# Interface variants of a minibinder against an immunity protein 35 domain

The starting design is a 72-residue minibinder that lays its second helix across the strands of its target, an immunity protein 35 domain-containing protein from Actinomycetes. All structures and binding outcomes here are computed, and none comes from an experiment.

Target sequence: MEASYYRAQSEDGDFIDDPSEDALFMLFSDLNDAHNTFVVIRPYTDDPPWYASVTVRDGGYEVVRRDTARREHEVATETSIHRIANDLTIWLAARDRDG

Starting binder sequence: NNGRFAGFSLSERHIIRKILIAAMPPIRGMIESPKVSGEDKRELKLLYTIVSDAKQDVEKEIREAEEELANQ

This is the structural model for those sequences.
């Protein structure tokens, strides 16, 4: 397995290591409320110090950002997968150095 | 150490794979349950991907070990 900082993985098992903004957009575009309801983004540890997730919910998306070191635990509702992919790319870039 | 499961024999890796596969449906059932809180569901989604990732790793390391044996 190639070394990487973190993985974005959907419920259906698709994953992308060290995803670009476009790769996140593609993963989020495959979300649906039937068979593929969430994506989790986390480092390669069993007890990750941070993670993010995106879940289909009520005509939009629930976005979670948790970073224990920064005492961050945010839950937000969003409607645009373009905005989610952009915002999470920026958020993840700030985590990259932790991993 | 390149292998997450390098400390386990091939036989042990097969057992670990079976355990990980068996764990995934109950976790998904809890994620889908209306009786489980939203906060607990978020943690279960994280757990689901950790288990799924470990399953993928052990499957890869089983494949590699079996290929090595076949080449002896």

Binder helix 2 supplies most of the interface, from R42 to Q56. It covers target F38, V40 and Y51 and forms salt bridges with target R7, R42, E62 and R66. From binder helix 1, R28 pairs with target E11 and I31 rests on target F38, while binder loop residue R4 reaches target D46. All changes are to the binder, and each mutant is built on and compared with the current lead, initially this design.

## 1. T49→Q

With T49→Q in helix 2, predicted affinity is far lower. The threonine sits against target V40 and hydrogen-bonds to target R42. The mutant cannot be placed reliably, so its contacts are unknown, but a long polar side chain may fit poorly at the centre of the interface.

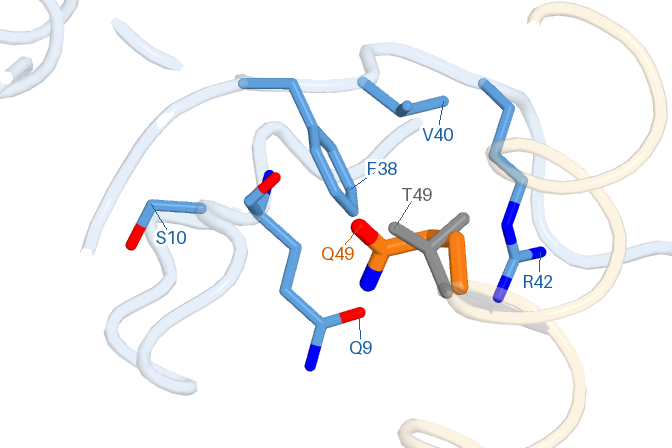
T49→Q overlaid on the lead's pose, with the old side chain gray, the new one orange, and target Q9, S10, F38, V40 and R42 blue. Here and below, any dashes link polar atoms that lie close in one sampled model; some don't hold up in repeat predictions, and the text doesn't count them.

## 2. E43→I and T49→L

The modelled interface deteriorates sharply when helix 2 carries E43→I and T49→L. Isoleucine cannot reproduce the glutamate's salt bridge to target R66 or its hydrogen bond to Y51, and leucine adds bulk beside target V40. No dependable binding pose emerges, and either change could be responsible.

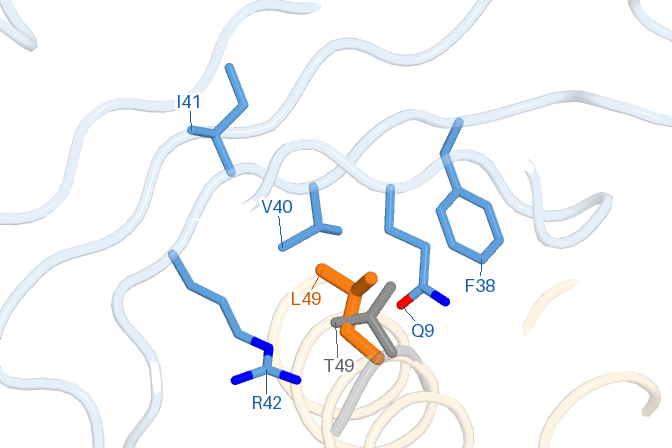
T49→L overlaid on the lead's pose, near target Q9, F38, V40 and R42.

## 3. K45→H and K60→M

Combining K45→H and K60→M in helix 2 gives much lower predicted affinity. Histidine still touches target F38 and T55 but lacks the lysine's hydrogen bond to T55. Position 60 has no lasting contact in either form, so the shorter, mostly neutral histidine is the likelier cause, although it is not tested alone.

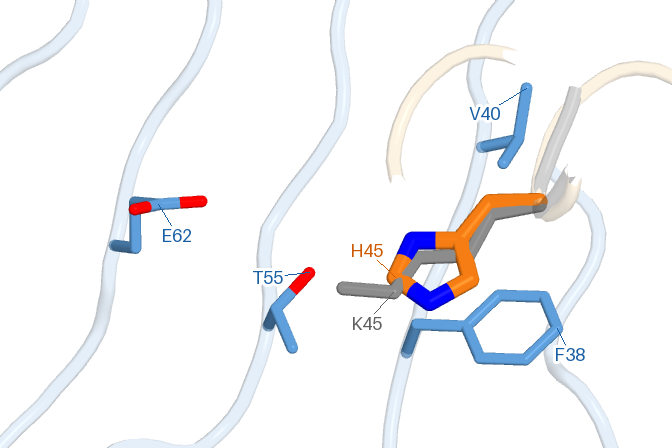
K45→H beside target F38, V40, T55 and E62.

## 4. K45→R

Predicted affinity is higher with K45→R. Arginine gives up the hydrogen bond to target T55 but lies against both F38 and T55 and forms a salt bridge with target E62. Its reach and broad charged tip plausibly outweigh its closeness to positive target R57 and the loss of binder E43's hydrogen bond to target Y51. This mutant becomes the current lead.

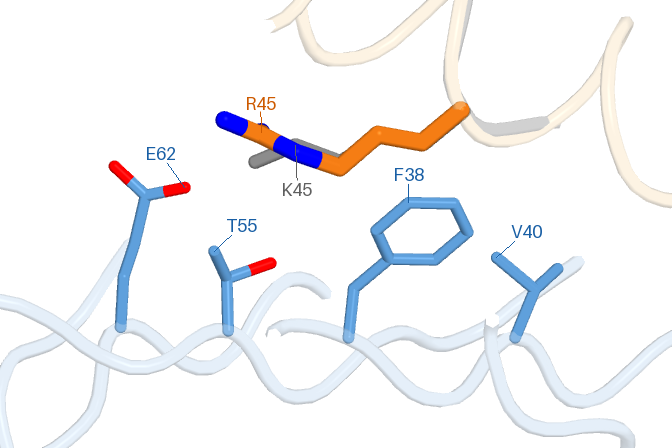
K45→R beside target F38, V40, T55 and E62.

## 5. T49→L and D53→M

Together, T49→L and D53→M in helix 2 lower predicted affinity greatly. Leucine touches target Q9, F38 and V40, and methionine meets target R7, Q9 and F15. These contacts replace the threonine's hydrogen bonds to target R42 and the aspartate's bonds to target R7, Q9 and R42. Covering this polar patch without offering bonding partners is probably costly.

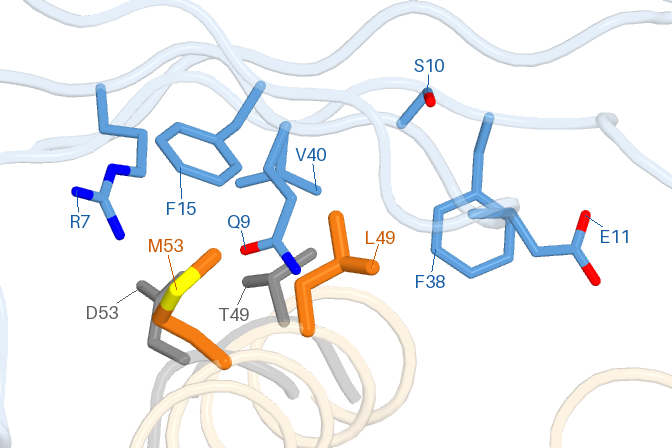
T49→L and D53→M among target R7, Q9, F15, F38 and V40.

## 6. D53→S and Q56→N

The modelled interface improves with D53→S and Q56→N in helix 2. Serine forgoes the salt bridges to target R7 and R42 but hydrogen-bonds to Q9 and R42, and binder D57 now pairs with target R7. Asparagine keeps the glutamine's contacts with target G13 and F15. A small hydroxyl side chain may suit position 53, though neither change is isolated. Both are carried forward.

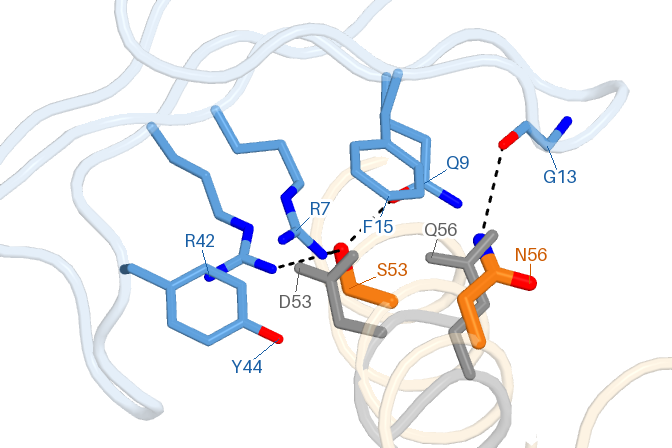
D53→S and Q56→N with target R7, Q9, G13, F15, R42 and Y44.

## 7. R28→K and T49→V

R28→K in helix 1 and T49→V in helix 2 leave predicted affinity about the same. Lysine preserves the salt bridge to target E11, and valine, close to threonine in shape, rests on the same target residues, Q9 and V40. Both changes look conservative, although opposing effects could cancel. The current lead is kept.

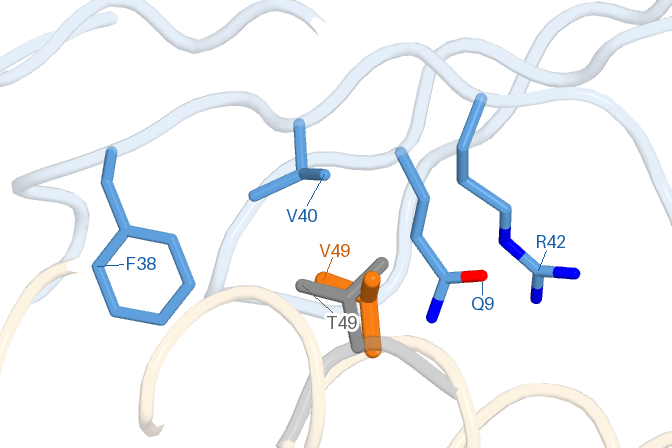
T49→V beside target Q9, F38, V40 and R42.

## 8. R45→N and S53→T

Predicted affinity falls steeply with R45→N and S53→T. Asparagine still meets target F38 but no longer reaches T55. Threonine keeps the serine's hydrogen bonds to target Q9 and R42 yet loses contact with Y44. Shorter reach at 45, an awkward methyl group at 53, or both may account for the drop.

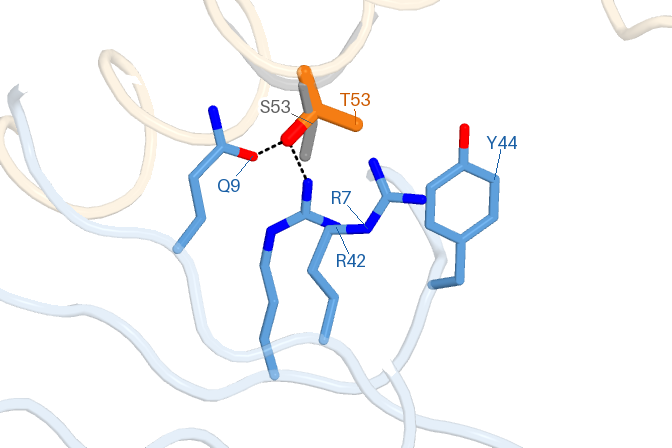
S53→T beside target R7, Q9, R42 and Y44.

## 9. A54→G and D57→Y

For A54→G with D57→Y, further along helix 2, predicted affinity is lower. Tyrosine merely leans on target R7, whereas the aspartate forms a salt bridge with it and hydrogen-bonds to target Y44. Glycine removes the alanine's glancing contact with target Y44 and may also loosen the helix.

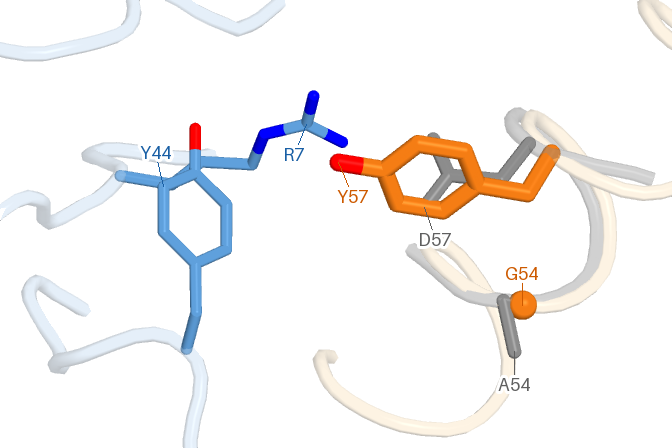
D57→Y and A54→G near target R7 and Y44.

## 10. R4→T and I50→H

The modelled interface deteriorates with R4→T in the loop and I50→H in helix 2. Threonine loses the arginine's salt bridge to target D46 and hydrogen bond to Y44. Histidine retains the isoleucine's contact with target R42 but not with P48. Both changes loosen the hold on the same target loop, which may explain the result.

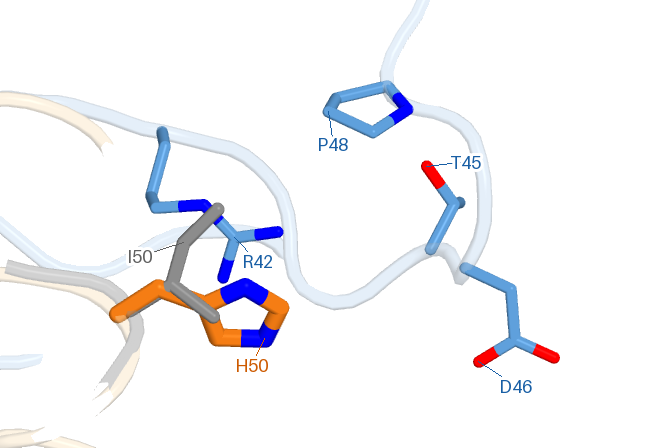
I50→H beside target R42, T45, D46 and P48.

## 11. T49→V and N56→Q

Pairing T49→V with N56→Q gives higher predicted affinity. Valine meets target Q9 and V40 as threonine does, and glutamine keeps the hydrogen bond to the target G13 backbone and the contact with F15. Elsewhere, binder E43 and S53 gain hydrogen bonds to target Y51 and Y44 respectively, while other contacts lapse, including binder D57's salt bridge.

The contacts offer no clear explanation, though a nonpolar side chain may suit target V40. Valine also appears in mutant 7 without a net gain, so it cannot take sole credit. Both changes enter the current lead.

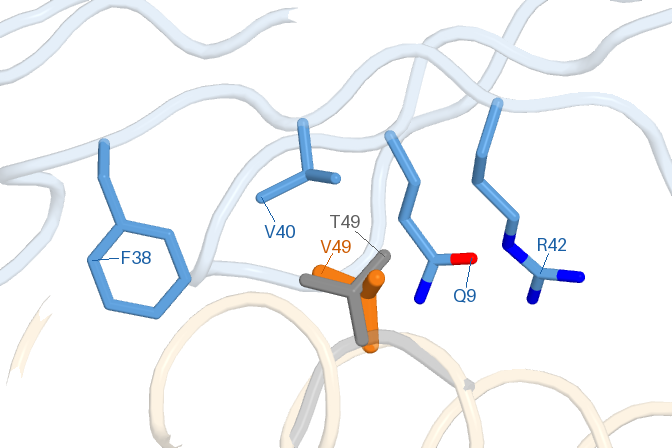
T49→V with target Q9, F38, V40 and R42.

## 12. V49→I and I50→Y

With V49→I and I50→Y, the modelled interface deteriorates severely. Isoleucine 49 adds a contact with target F38, and tyrosine leaves target P48 to touch R42 and hydrogen-bond to D46. Meanwhile, binder L46 loses its contacts with target R42 and P48, suggesting that the added bulk displaces a well-seated neighbour.

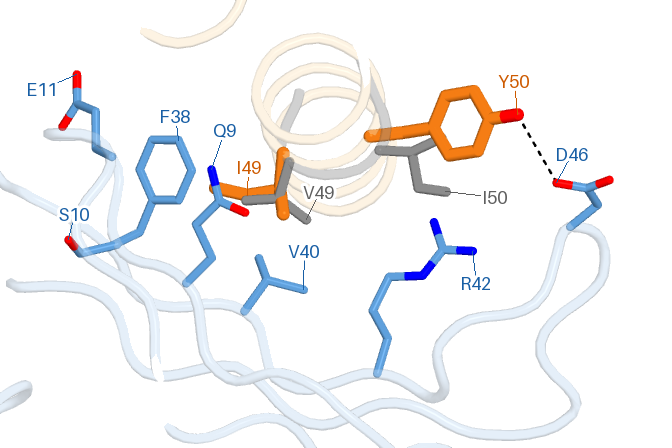
V49→I and I50→Y among target Q9, F38, V40, R42 and D46.

## 13. R28→N and S53→L

The mutant carrying R28→N and S53→L has far lower predicted affinity. It has no reliable pose, so only the old contacts can guide interpretation. Asparagine lacks the charge that pairs with target E11, and leucine puts a bulky hydrocarbon where serine hydrogen-bonds to target R42 and Y44. Either could unsettle the complex.

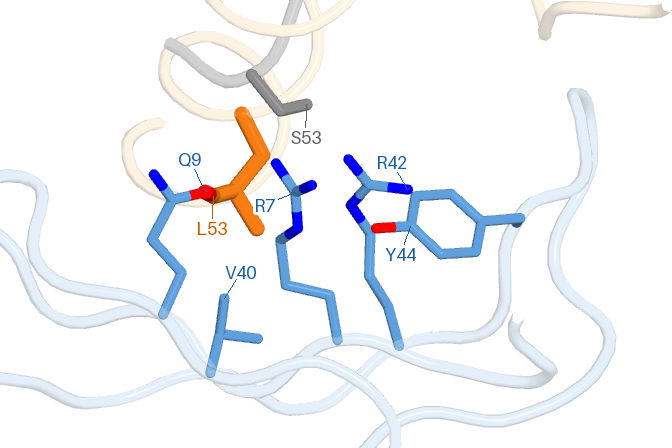
S53→L near target R7, Q9, V40, R42 and Y44.

## 14. R42→M and R45→M

Predicted affinity is lower after R42→M and R45→M in helix 2. Methionine 42 touches target Y51, A52, S53 and V64, escaping the repulsion from target R57 but forfeiting the salt bridge to E62. Methionine 45 keeps target F38 and loses T55. The new nonpolar contacts apparently do not make up for the arginines.

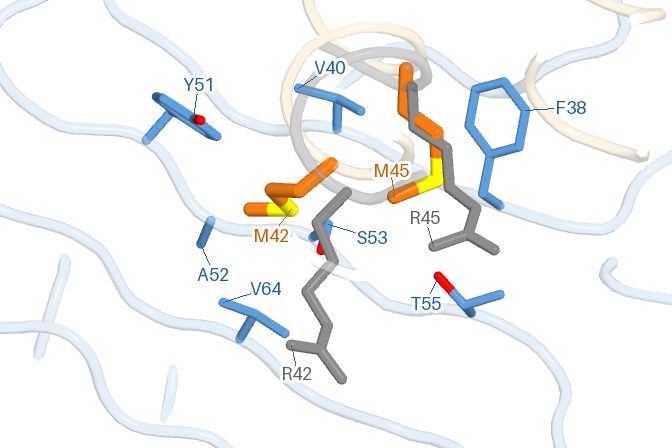
R42→M and R45→M among target F38, Y51, A52, S53, T55 and V64.

## 15. R28→E

On its own, R28→E makes predicted affinity much lower. The change puts a negative charge where arginine pairs with target E11, which already lies close to binder E32. Repulsion among these acids is a likely cause, although the mutant's placement is too uncertain to show it.

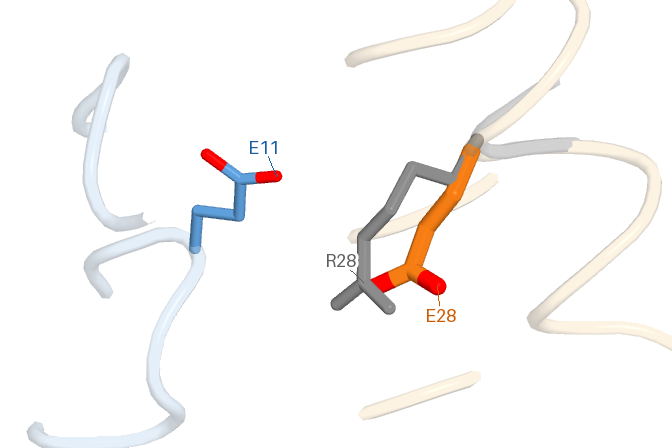
R28→E overlaid on the lead's pose, beside target E11.

## 16. R28→Y and S53→Q

R28→Y with S53→Q brings a large deterioration in the modelled interface. Tyrosine hydrogen-bonds to target E11 in place of the salt bridge. Glutamine still bonds to target R42 and touches R7 and Y44, but loses the serine's hydrogen bonding to Y44. The missing charge at 28 and the extra length at 53 may both contribute.

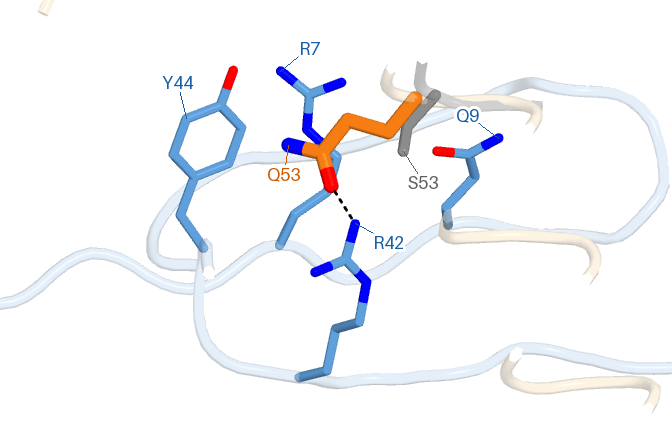
S53→Q beside target R7, Q9, R42 and Y44.

## 17. A6→S and A22→L

Predicted affinity is essentially unchanged by A6→S in the loop and A22→L in helix 1. Neither position makes a persistent contact with the target before or after, which is consistent with their tolerance. These changes are not carried forward.

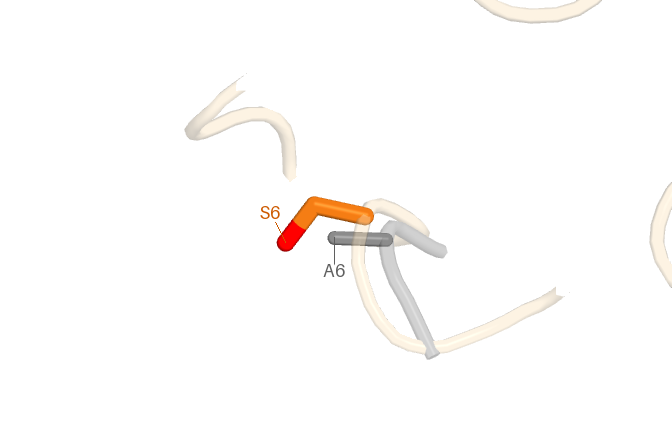
A6→S, with no target residue close enough to be drawn.

## 18. S52→G

With S52→G in helix 2, predicted affinity holds roughly steady. Serine hydrogen-bonds to target Q9, whereas glycine only grazes it. That bond seems to add little, perhaps because water can take its place. The current lead keeps its serine.

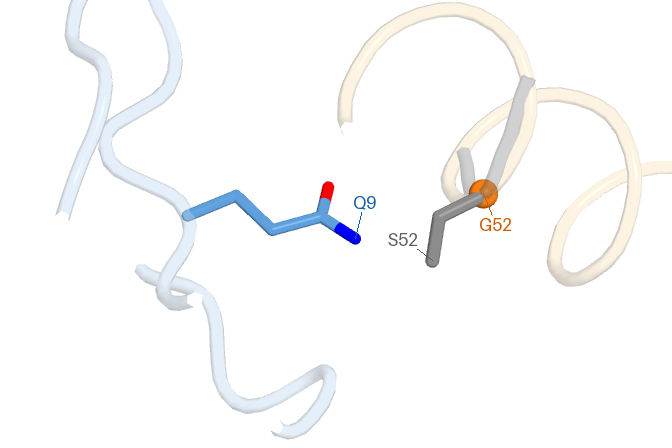
S52→G beside target Q9.

## The best design and what the target favors

Mutant 11 is the best design of the series. It differs from the start by K45→R, T49→V and D53→S, its predicted affinity is far higher, and its interface is modelled with confidence.

Final binder sequence: NNGRFAGFSLSERHIIRKILIAAMPPIRGMIESPKVSGEDKRELRLLYVIVSSAKQDVEKEIREAEEELANQ

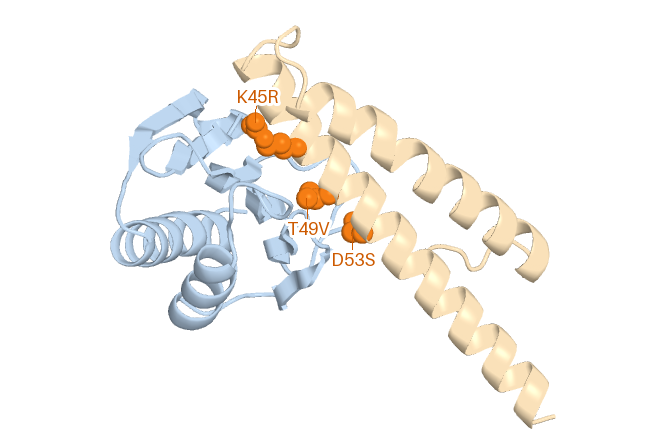
The final complex, with the target pale blue, the binder pale orange and the side chains that differ from the start as orange spheres.

The predictions favor a helix with a compact, largely nonpolar centre and polar partners on either side. At the centre, binder position 49 suits valine or threonine against target Q9 and V40, while binder L46 and I50 cover target P48. On one side, serine at 53 and aspartate at 57 engage the patch around target R42 and Y44, and an amide at 56 meets target G13 and F15. On the other, arginine is favored at 45 over target F38 and T55, while binder R42 and E43 pair with target E62 and R66. Position 28 calls for arginine or lysine opposite target E11. Binder I31 and Y48 also cover target F38, but like L46 they are never varied.

The clearest things to avoid, according to the predictions, are an acid at 28 and glutamine at 49. Evidence from paired changes also argues against leucine or isoleucine at 49, aromatic rings at 50, branched or long side chains at 53, shorter neutral ones at 45, and removing the charges at 4, 42, 43 or 57. Extra contact from a larger side chain is no assurance of higher predicted affinity on this surface, where close fit and matched charge appear to matter more.